The target is GrlR, a negative regulator of type III secretion, from Hyphomicrobiales: MKNGLYTIHIEMLDGVSGRNGGVMVLHEGTIRGGDNYFYYVGSYSFADGKWKGELINNEHTPSGGQRPLFGGREVGIGFSGTYDDDGAEVLATALAGKRSIRFRAVLKKLVES

The starting binder is a nanobody (VHH) of 124 residues: EVQLVESGGGLVQPGGSLRLSCAASRFTISEFALYWVRQAPGKGLEWVSEIMAMTGHKKYPDSVKGRFTISRDNAKNTLYLQMNSLRPEDTAVYYCAALNLFPDDDYGEPSEYRGQGTLVTVSS

Predicted structure:
């Protein structure tokens, strides 16, 4: 899996509305990224076209009640999926208090670093 | 048989402390997010704490932050909750749970395991 800047686009699987996208930097097992309202900090590992990781999604700007990650709260997210030279796709689970939220995401590499 | 078994509950006075344990058998907790929930009499479930599998990040709601500490011991396959400065509103049945955050890698395991609960009573 290449170090670089990626876009991320999100699709909720459980019918709960979600955010459409953001950017993240993948670098030597670390994740740093964000969007207009949230930032992401985490780690990942990869081998043989498969990858998995965890990140924390936290609010940096009041989101006006955006629902899927319960705005204003730090939210743990685990994910796994596949990658190639152009990007990745994942199935993810967000821990939202007493329930979990499943979603799919697609990453596309913008800049290799 | 896969199990999570809570222990360490009991009667304690306000301001006291308890340590809850949650022992896993017939599965390993190392790749699971772990958490505690509680149910007070006549109320719904309330999330109390969580710890992530890879990052080890811990999270608490404001109602317990600074008083409760979650920890895990992967070698002993056990989750803990240290509860300090207990208050009567902490009275509840406490449940531990384990959630598989990486379902693509583990076709044979369920998404979540949950224990049977342990009662904590804080009374003045």
């Amino acid at each position: 899996m290449k170090n670089g800047l990626y876009t991320i686009h999100i699709e909720m699987l459980d019918g709960v509305s979600g955010r459409n996208g953001g950017v993240m930097v993948l670098h030597e097992g670390t994740i740093r990224g964000g969007d207009n309202y949230f930032y992401y900090v985490g780690s990942y590992s990869f081998a043989d076209g498969k990858w998995k990781g965890e990140l924390i999604n936290n609010e940096h700007t009041p989101s006006g009640g955006q629902r899927p990650l319960f705005g204003g709260r730090e939210v743990g997210i685990g994910f796994s999926g596949t990658y190639d030279d152009d990007g990745a796709e994942v199935l993810a689970t967000a821990l939202a208090g007493k329930r979990s939220i499943r979603f799919r995401a697609v990453l596309k590499k913008l800049v290799e670093s | 048989e896969v199990q999570l078994v809570e222990s360490g509950g009991g009667l304690v006075q306000p301001g006291g402390s308890l340590r809850l344990s949650c022992a896993a058998s017939r599965f390993t907790i190392s790749e699971f997010a772990l958490y505690w929930v509680r149910q007070a009499p006549g109320k719904g479930l309330e999330w109390v704490s969580e710890i992530m599998a890879m990052t080890g990040h811990k999270k608490y709601p404001d109602s317990v932050k600074g008083r409760f500490t979650i920890s895990r011991d992967n070698a002993k396959n056990t989750l803990y909750l240290q509860m300090n400065s207990l208050r009567p509103e902490d009275t509840a049945v406490y449940y531990c749970a384990a959630l598989n955050l990486f379902p693509d890698d583990d076709y044979g395991e369920p998404s979540e395991y949950r224990g049977q609960g342990t009662l904590v009573t804080v009374s003045s």

The site lies mostly on the target's β-strands. Target E54 is flanked by K52 and I56, while G76 and G78, having no side chains, leave the backbone accessible. Target L91, T93 and L95 offer further surface for packing, and E74, G97 and K98 lie in loops.

The nanobody meets target E54 with CDR2 and lays CDR3 across target G78 and the leucines. In CDR1, binder E31 forms a salt bridge with target K52. Residues are numbered sequentially along each chain, without an antibody numbering scheme. All structures and binding effects described here are computed, and none has been measured. Each candidate is compared with its parent, the best design so far.

A53N/N100E is predicted to be harmful. In the parent, binder A53 in CDR2 makes a backbone hydrogen bond to target E54, and binder N100 in CDR3 has no lasting contact. The candidate cannot be placed reliably on the target, so the contacts do not reveal which mutation is responsible.

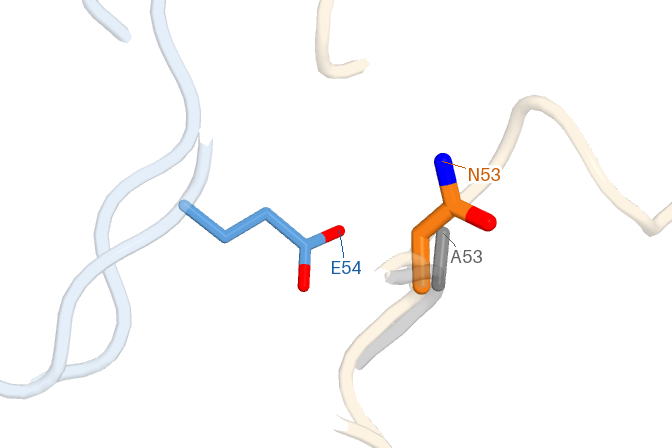
A53N beside target E54, with the old side chain in gray, the new one in orange and the target in blue. Only one of the repeated predictions is pictured each time, with dashes for its possible hydrogen bonds; the text counts only contacts that most of the models share.

M52F/S111P is expected to hurt binding. Binder M52 in CDR2 rests against target E54, G76 and I77, whereas phenylalanine touches I56 and G76. Binder T55 loses a hydrogen bond to target E54 and binder E50 leaves target L95, although binder P103 gains target A92 and R102. The rigid ring may fit less well than flexible methionine, but an indirect effect of P111, a CDR3 residue with no stable target contact, cannot be excluded.

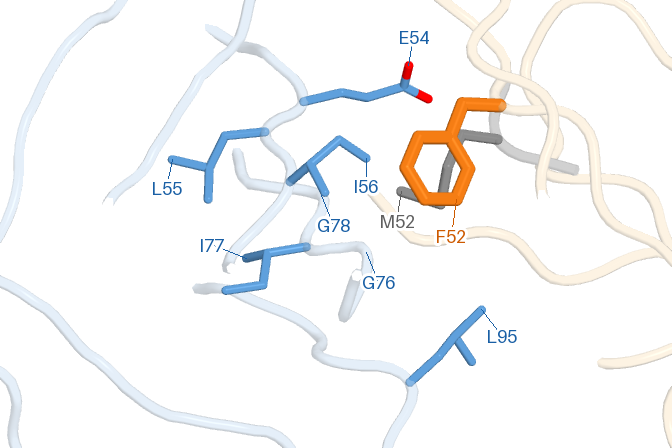
M52F among target E54, I56, G76 and I77.

The single mutation L101R is predicted to be severely harmful. Binder L101 in CDR3 covers target G78, T93 and L95, and with arginine there is no dependable model of the complex. A plausible reading is that the broad guanidinium group is hard to accommodate so close to the target's strands.

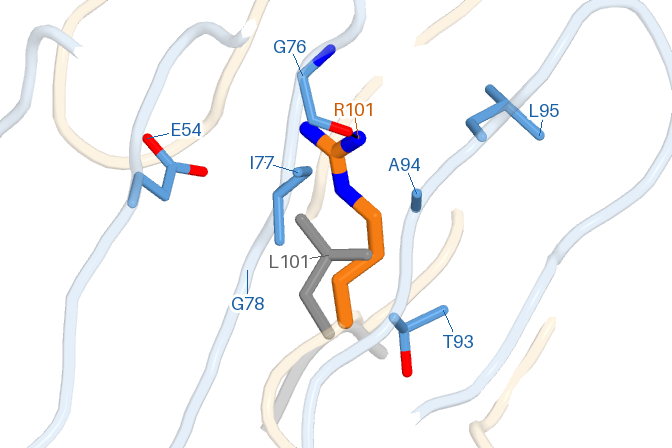
L101R with target G76, G78, T93 and L95.

F102L, at the neighbouring position, is expected to hurt. The binder's phenylalanine spans target K52, E54 and G78, but leucine reaches only G78. A flat ring probably covers this glycine and the side chains beside it better than a branched aliphatic group can.

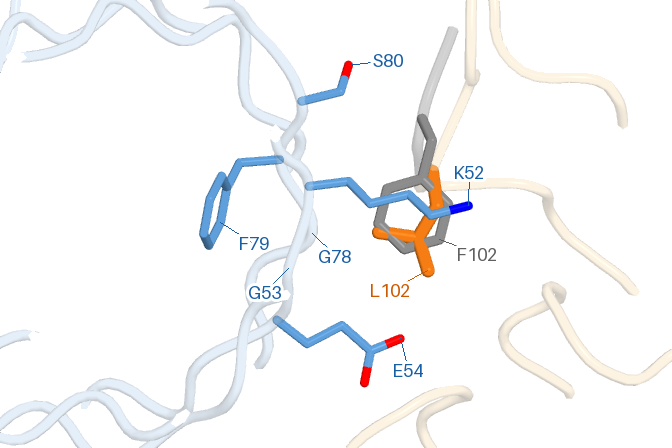
F102L with target K52, E54 and G78.

In CDR2, M54L is predicted to be harmless. Leucine gives up the methionine's contact with target Y44, but stays against target G53 and E54 and keeps the backbone hydrogen bond to E54. The reach to Y44 therefore seems dispensable. With no gain, the starting design remains the parent.

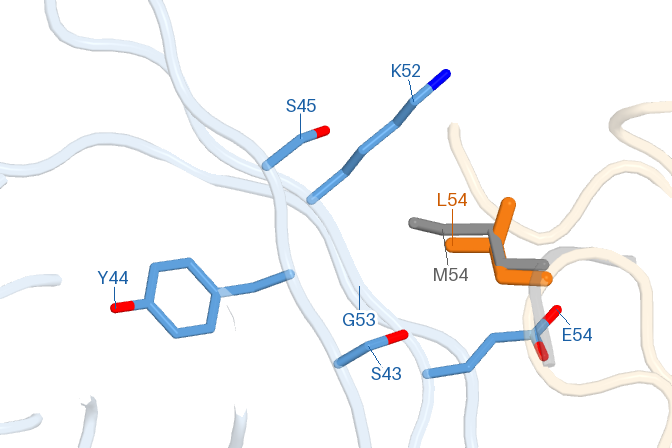
M54L near target Y44, G53 and E54.

M52F/H57R is expected to hurt badly. In the parent's CDR2, H57 leans on target I56 and hydrogen bonds to target E74, while M52 covers target E54, G76 and I77. No reliable binding geometry emerges for the candidate. Both candidates containing F52 have fared poorly, which casts suspicion on it without separating its effect from that of the arginine.

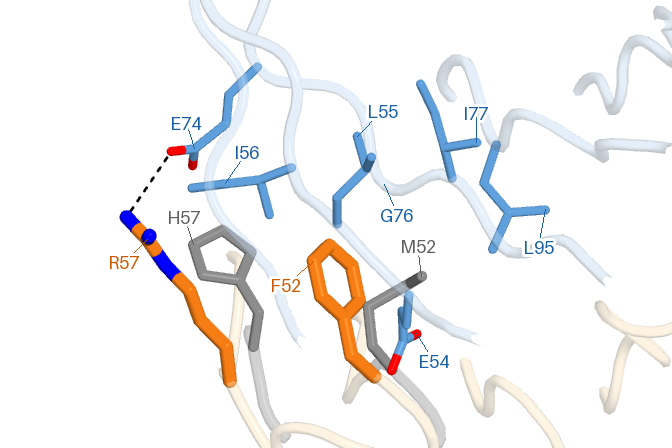
M52F and H57R with target E54, I56, E74 and G76.

For H57Y/L99W, the predicted effect is very harmful. The mutations alter the binder's contacts with target I56 and E74 at position 57, and with target L95 at position 99 in CDR3. Tryptophan may be too bulky for the leucine's place, but the modelled complex is too uncertain to show this or to apportion the loss.

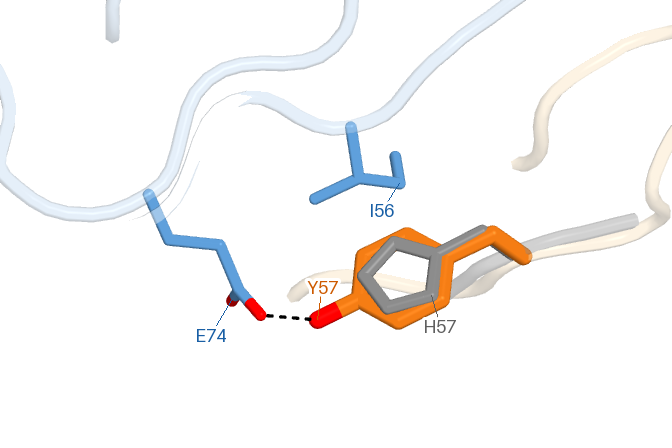
H57Y beside target I56 and E74.

L101M is predicted to be harmless, and is not carried forward. Methionine preserves the leucine's contacts with target G78, T93 and L95 and adds I77, while binder P103 comes against target R102. An unbranched, flexible chain appears to fit here, though the extra contacts bring no clear benefit.

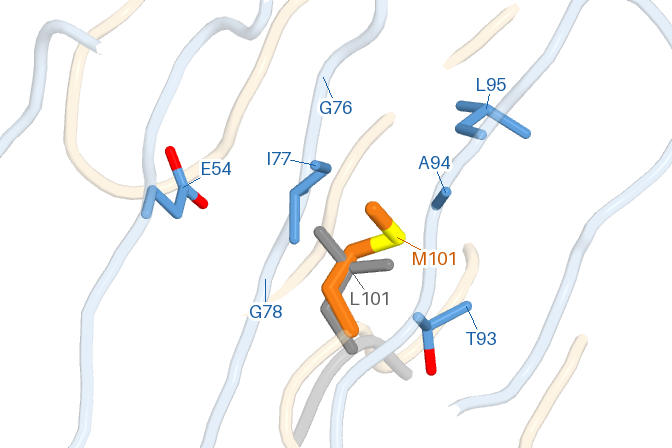
L101M with target I77, G78, T93 and L95.

K59N/F102H is expected neither to help nor to hurt. At binder position 59 in CDR2, asparagine keeps the hydrogen bond to the backbone of target E74 but loses the lysine's packing against that residue. Binder H102 still covers target E54 and G78, though not K52, and framework residue W47 gains target R73. Histidine retains the E54 contact that leucine lost, consistent with a preference for a flat ring at binder position 102. The parent stays as it is.

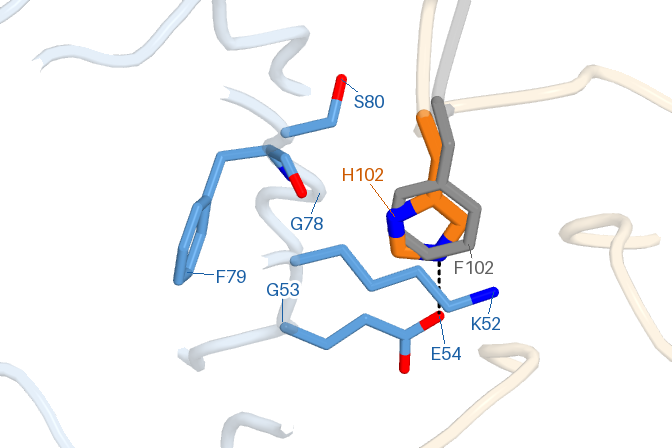
F102H with target K52, E54 and G78.

E31W/H57K is predicted to be strongly harmful. Tryptophan cannot form the salt bridge from binder E31 to target K52, and lysine replaces the ring that lies against target I56 and bonds to target E74. Either loss could matter, and there is no trustworthy arrangement of the complex from which to judge.

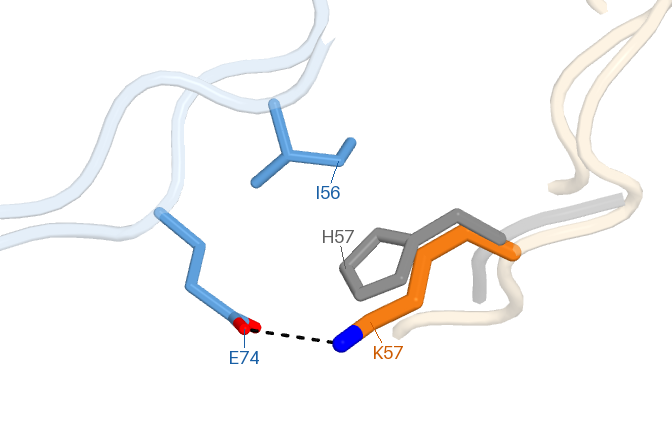
H57K beside target I56 and E74.

M52R/P103G is expected to hurt greatly. It puts a large charged group where binder M52 meets target E54, G76 and I77, and removes the CDR3 proline that touches target L91. The cost of burying arginine and the added flexibility of glycine are both possible causes, but the candidate's placement is too doubtful to distinguish them.

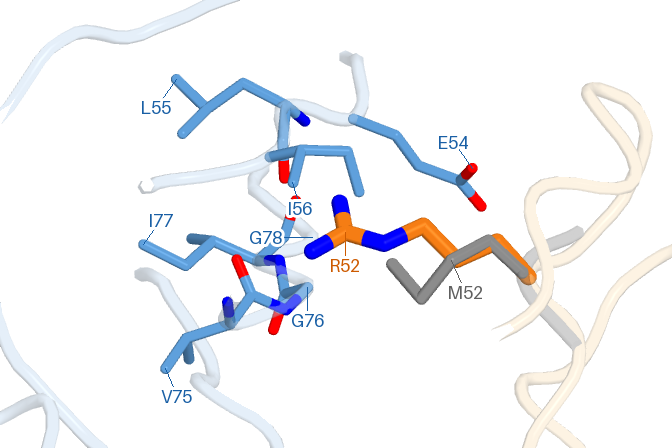
M52R, laid onto the parent's pose, with target E54, I56, G76 and I77.

T55S/L99A is predicted to be harmless. Serine in CDR2 keeps the threonine's hydrogen bonds to target E54 while losing its packing there. Binder A99 only grazes target L95, and binder P103 gains contact with target R102. This suggests that the hydroxyl is the useful part of binder T55 and that the bulk of binder L99 is not essential. Neither mutation is retained.

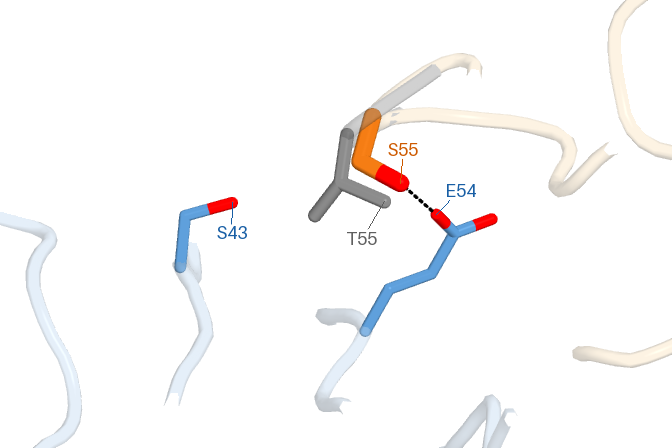
T55S with target S43 and E54.

H57Y/L101K is predicted to be helpful, and this candidate becomes the parent. Binder Y57 keeps the histidine's contact with target I56 and its hydrogen bond to target E74, and now also lies against E74. Binder K101 still covers target G78 and T93, gives up L95, and hydrogen bonds to the backbone of G76. Elsewhere, binder Y35 takes up contact with target L95, and binder M52 shifts from target I77 to I56.

Lysine offers a slender chain for packing and a compact donor at its tip, which may suit the exposed backbone where arginine's broader head does not. The gain belongs to the pair, since neither mutation is tested alone. It also shows that Y57 can be accommodated, making L99W the likelier problem in H57Y/L99W.

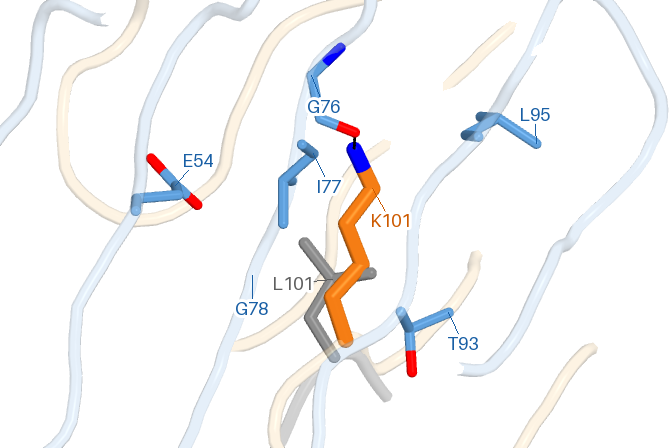
L101K with target G76, G78, T93 and L95.

M54L/P103V is expected to help, and both mutations are carried forward. Binder L54 keeps the contacts with target G53 and E54, including the backbone hydrogen bond, and adds target K52. Binder V103 preserves the proline's backbone hydrogen bond to target S80, though its contact with L91 is not evident in this model. Binder Y35 also reaches target K98. Because M54L alone was neutral in the starting design, the benefit may come from the valine or from the leucine's new context.

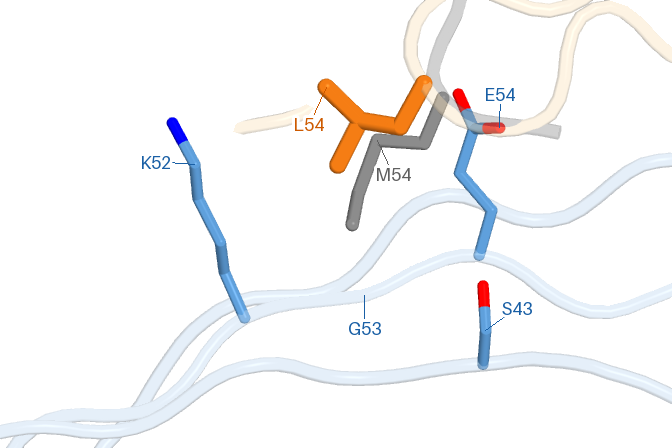
M54L with target K52, G53 and E54.

K59I is predicted to be helpful and joins the parent. The binder's lysine touches target E74 and V75 and hydrogen bonds to the E74 backbone. Isoleucine forfeits that bond and sits against target I56 and E74, while binder Y35 loses target K98. The likely advantage is nonpolar packing around target I56, which binder M52 and Y57 already touch. The earlier asparagine, which kept the hydrogen bond without reaching I56, came with no gain.

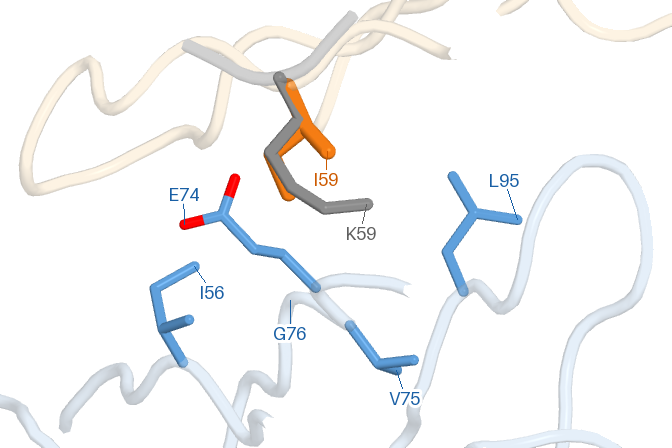
K59I with target I56, E74 and V75.

T55D/Y57L is expected to hurt. Binder D55 bonds to target S43 in place of the threonine's hydrogen bonds to target E54, and brings a negative charge near that glutamate. Binder L57 keeps target I56 but loses both packing and hydrogen bonding with target E74. A new contact from binder M52 to target L55 does not compensate. Disengaging from the two glutamates probably explains the result, though their shares are unknown.

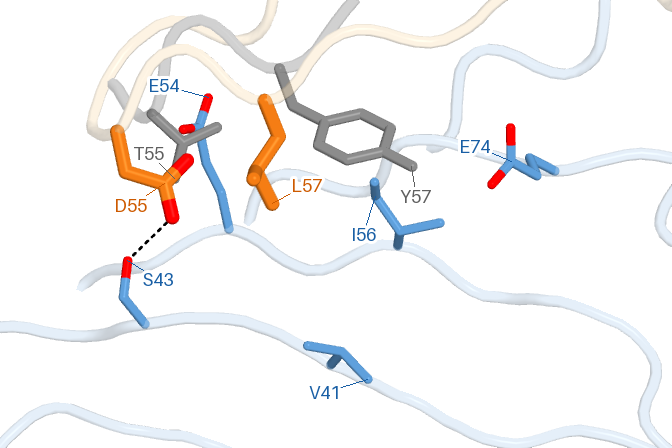
T55D and Y57L with target S43, E54, I56 and E74.

D104N in CDR3 is predicted to be harmless, and the parent is unchanged. The aspartate only brushes target S80, and asparagine makes no persistent contact. Binder D106 loses its backbone hydrogen bond to target R102 at no apparent cost. The charge at binder position 104 seems to matter little.

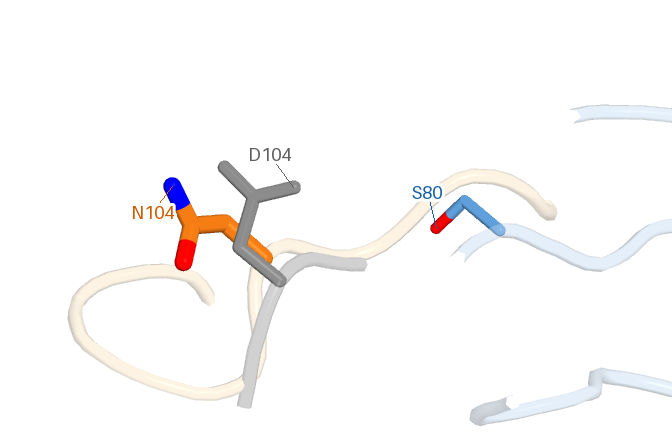
D104N beside target S80.

K101Y/D105Y is predicted to be harmful. Binder Y101 spreads over target E54, I77, G78 and T93, but the lysine's hydrogen bond to the G76 backbone and its backbone hydrogen bond with T93 are gone. Further along CDR3, Y105 loses the aspartate's backbone hydrogen bond to target R102. Binder L45 trades packing for a backbone hydrogen bond at target K98, binder M52 gains target L55, and binder L54 loses target K52. The added packing apparently fails to repay the lost polar contacts, though either mutation could be responsible.

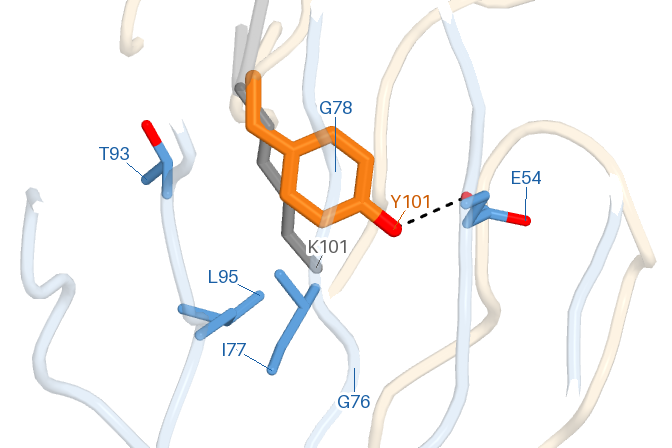
K101Y with target E54, G76, I77, G78 and T93.

The best design overall carries M54L/H57Y/K59I/L101K/P103V. Its interface is modelled with confidence, and it is predicted to be a far better binder than the starting nanobody.

Its sequence is: EVQLVESGGGLVQPGGSLRLSCAASRFTISEFALYWVRQAPGKGLEWVSEIMALTGYKIYPDSVKGRFTISRDNAKNTLYLQMNSLRPEDTAVYYCAALNKFVDDDYGEPSEYRGQGTLVTVSS

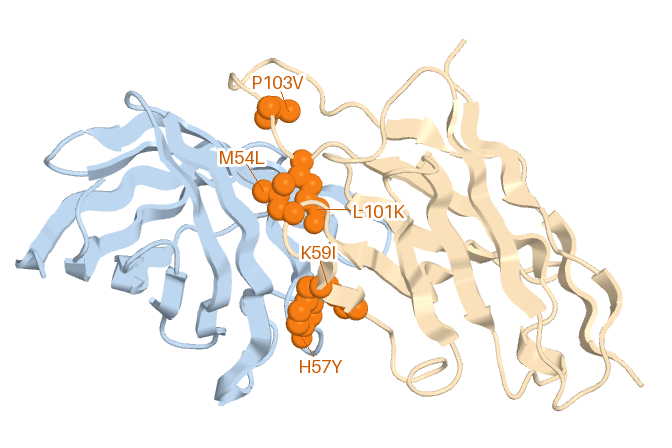
The final complex, with the target in pale blue, the binder in pale orange and the side chains that differ from the start as orange spheres.

The predictions favor a binder whose CDR2 engages target E54 and E74 while enclosing target I56. The backbone of binder residues 53 to 55 bonds to target E54, supported by a small hydroxyl side chain, threonine or serine, at 55. Binder position 54 accepts leucine or methionine. Around target I56, the preferred binder residues are flexible methionine at 52, a hydrogen-bonding ring such as tyrosine at 57, and isoleucine at 59, the only mutation predicted to help on its own.

In CDR3, they favor lysine at 101 to reach the backbone of target G76, a flat ring at 102 over target G78, and valine at 103, which in the final model touches target L91 as well as bonding to S80. Binder Y35, E50 and L99 cover target L95, and binder E31 and D106 form salt bridges with target K52 and R104, respectively. Binder position 99 tolerates a smaller residue, and 104 a neutral one.

The clearest changes to avoid in the binder are arginine at 101 and leucine at 102. Evidence from paired mutations also counts against phenylalanine or arginine at 52, aspartate at 55, lysine, arginine or leucine at 57, tryptophan at 31 or 99, and tyrosine at 101 or 105. On this surface, the predictions favor side chains that fit closely and preserve the bonds to the target's glutamates over those that simply add bulk.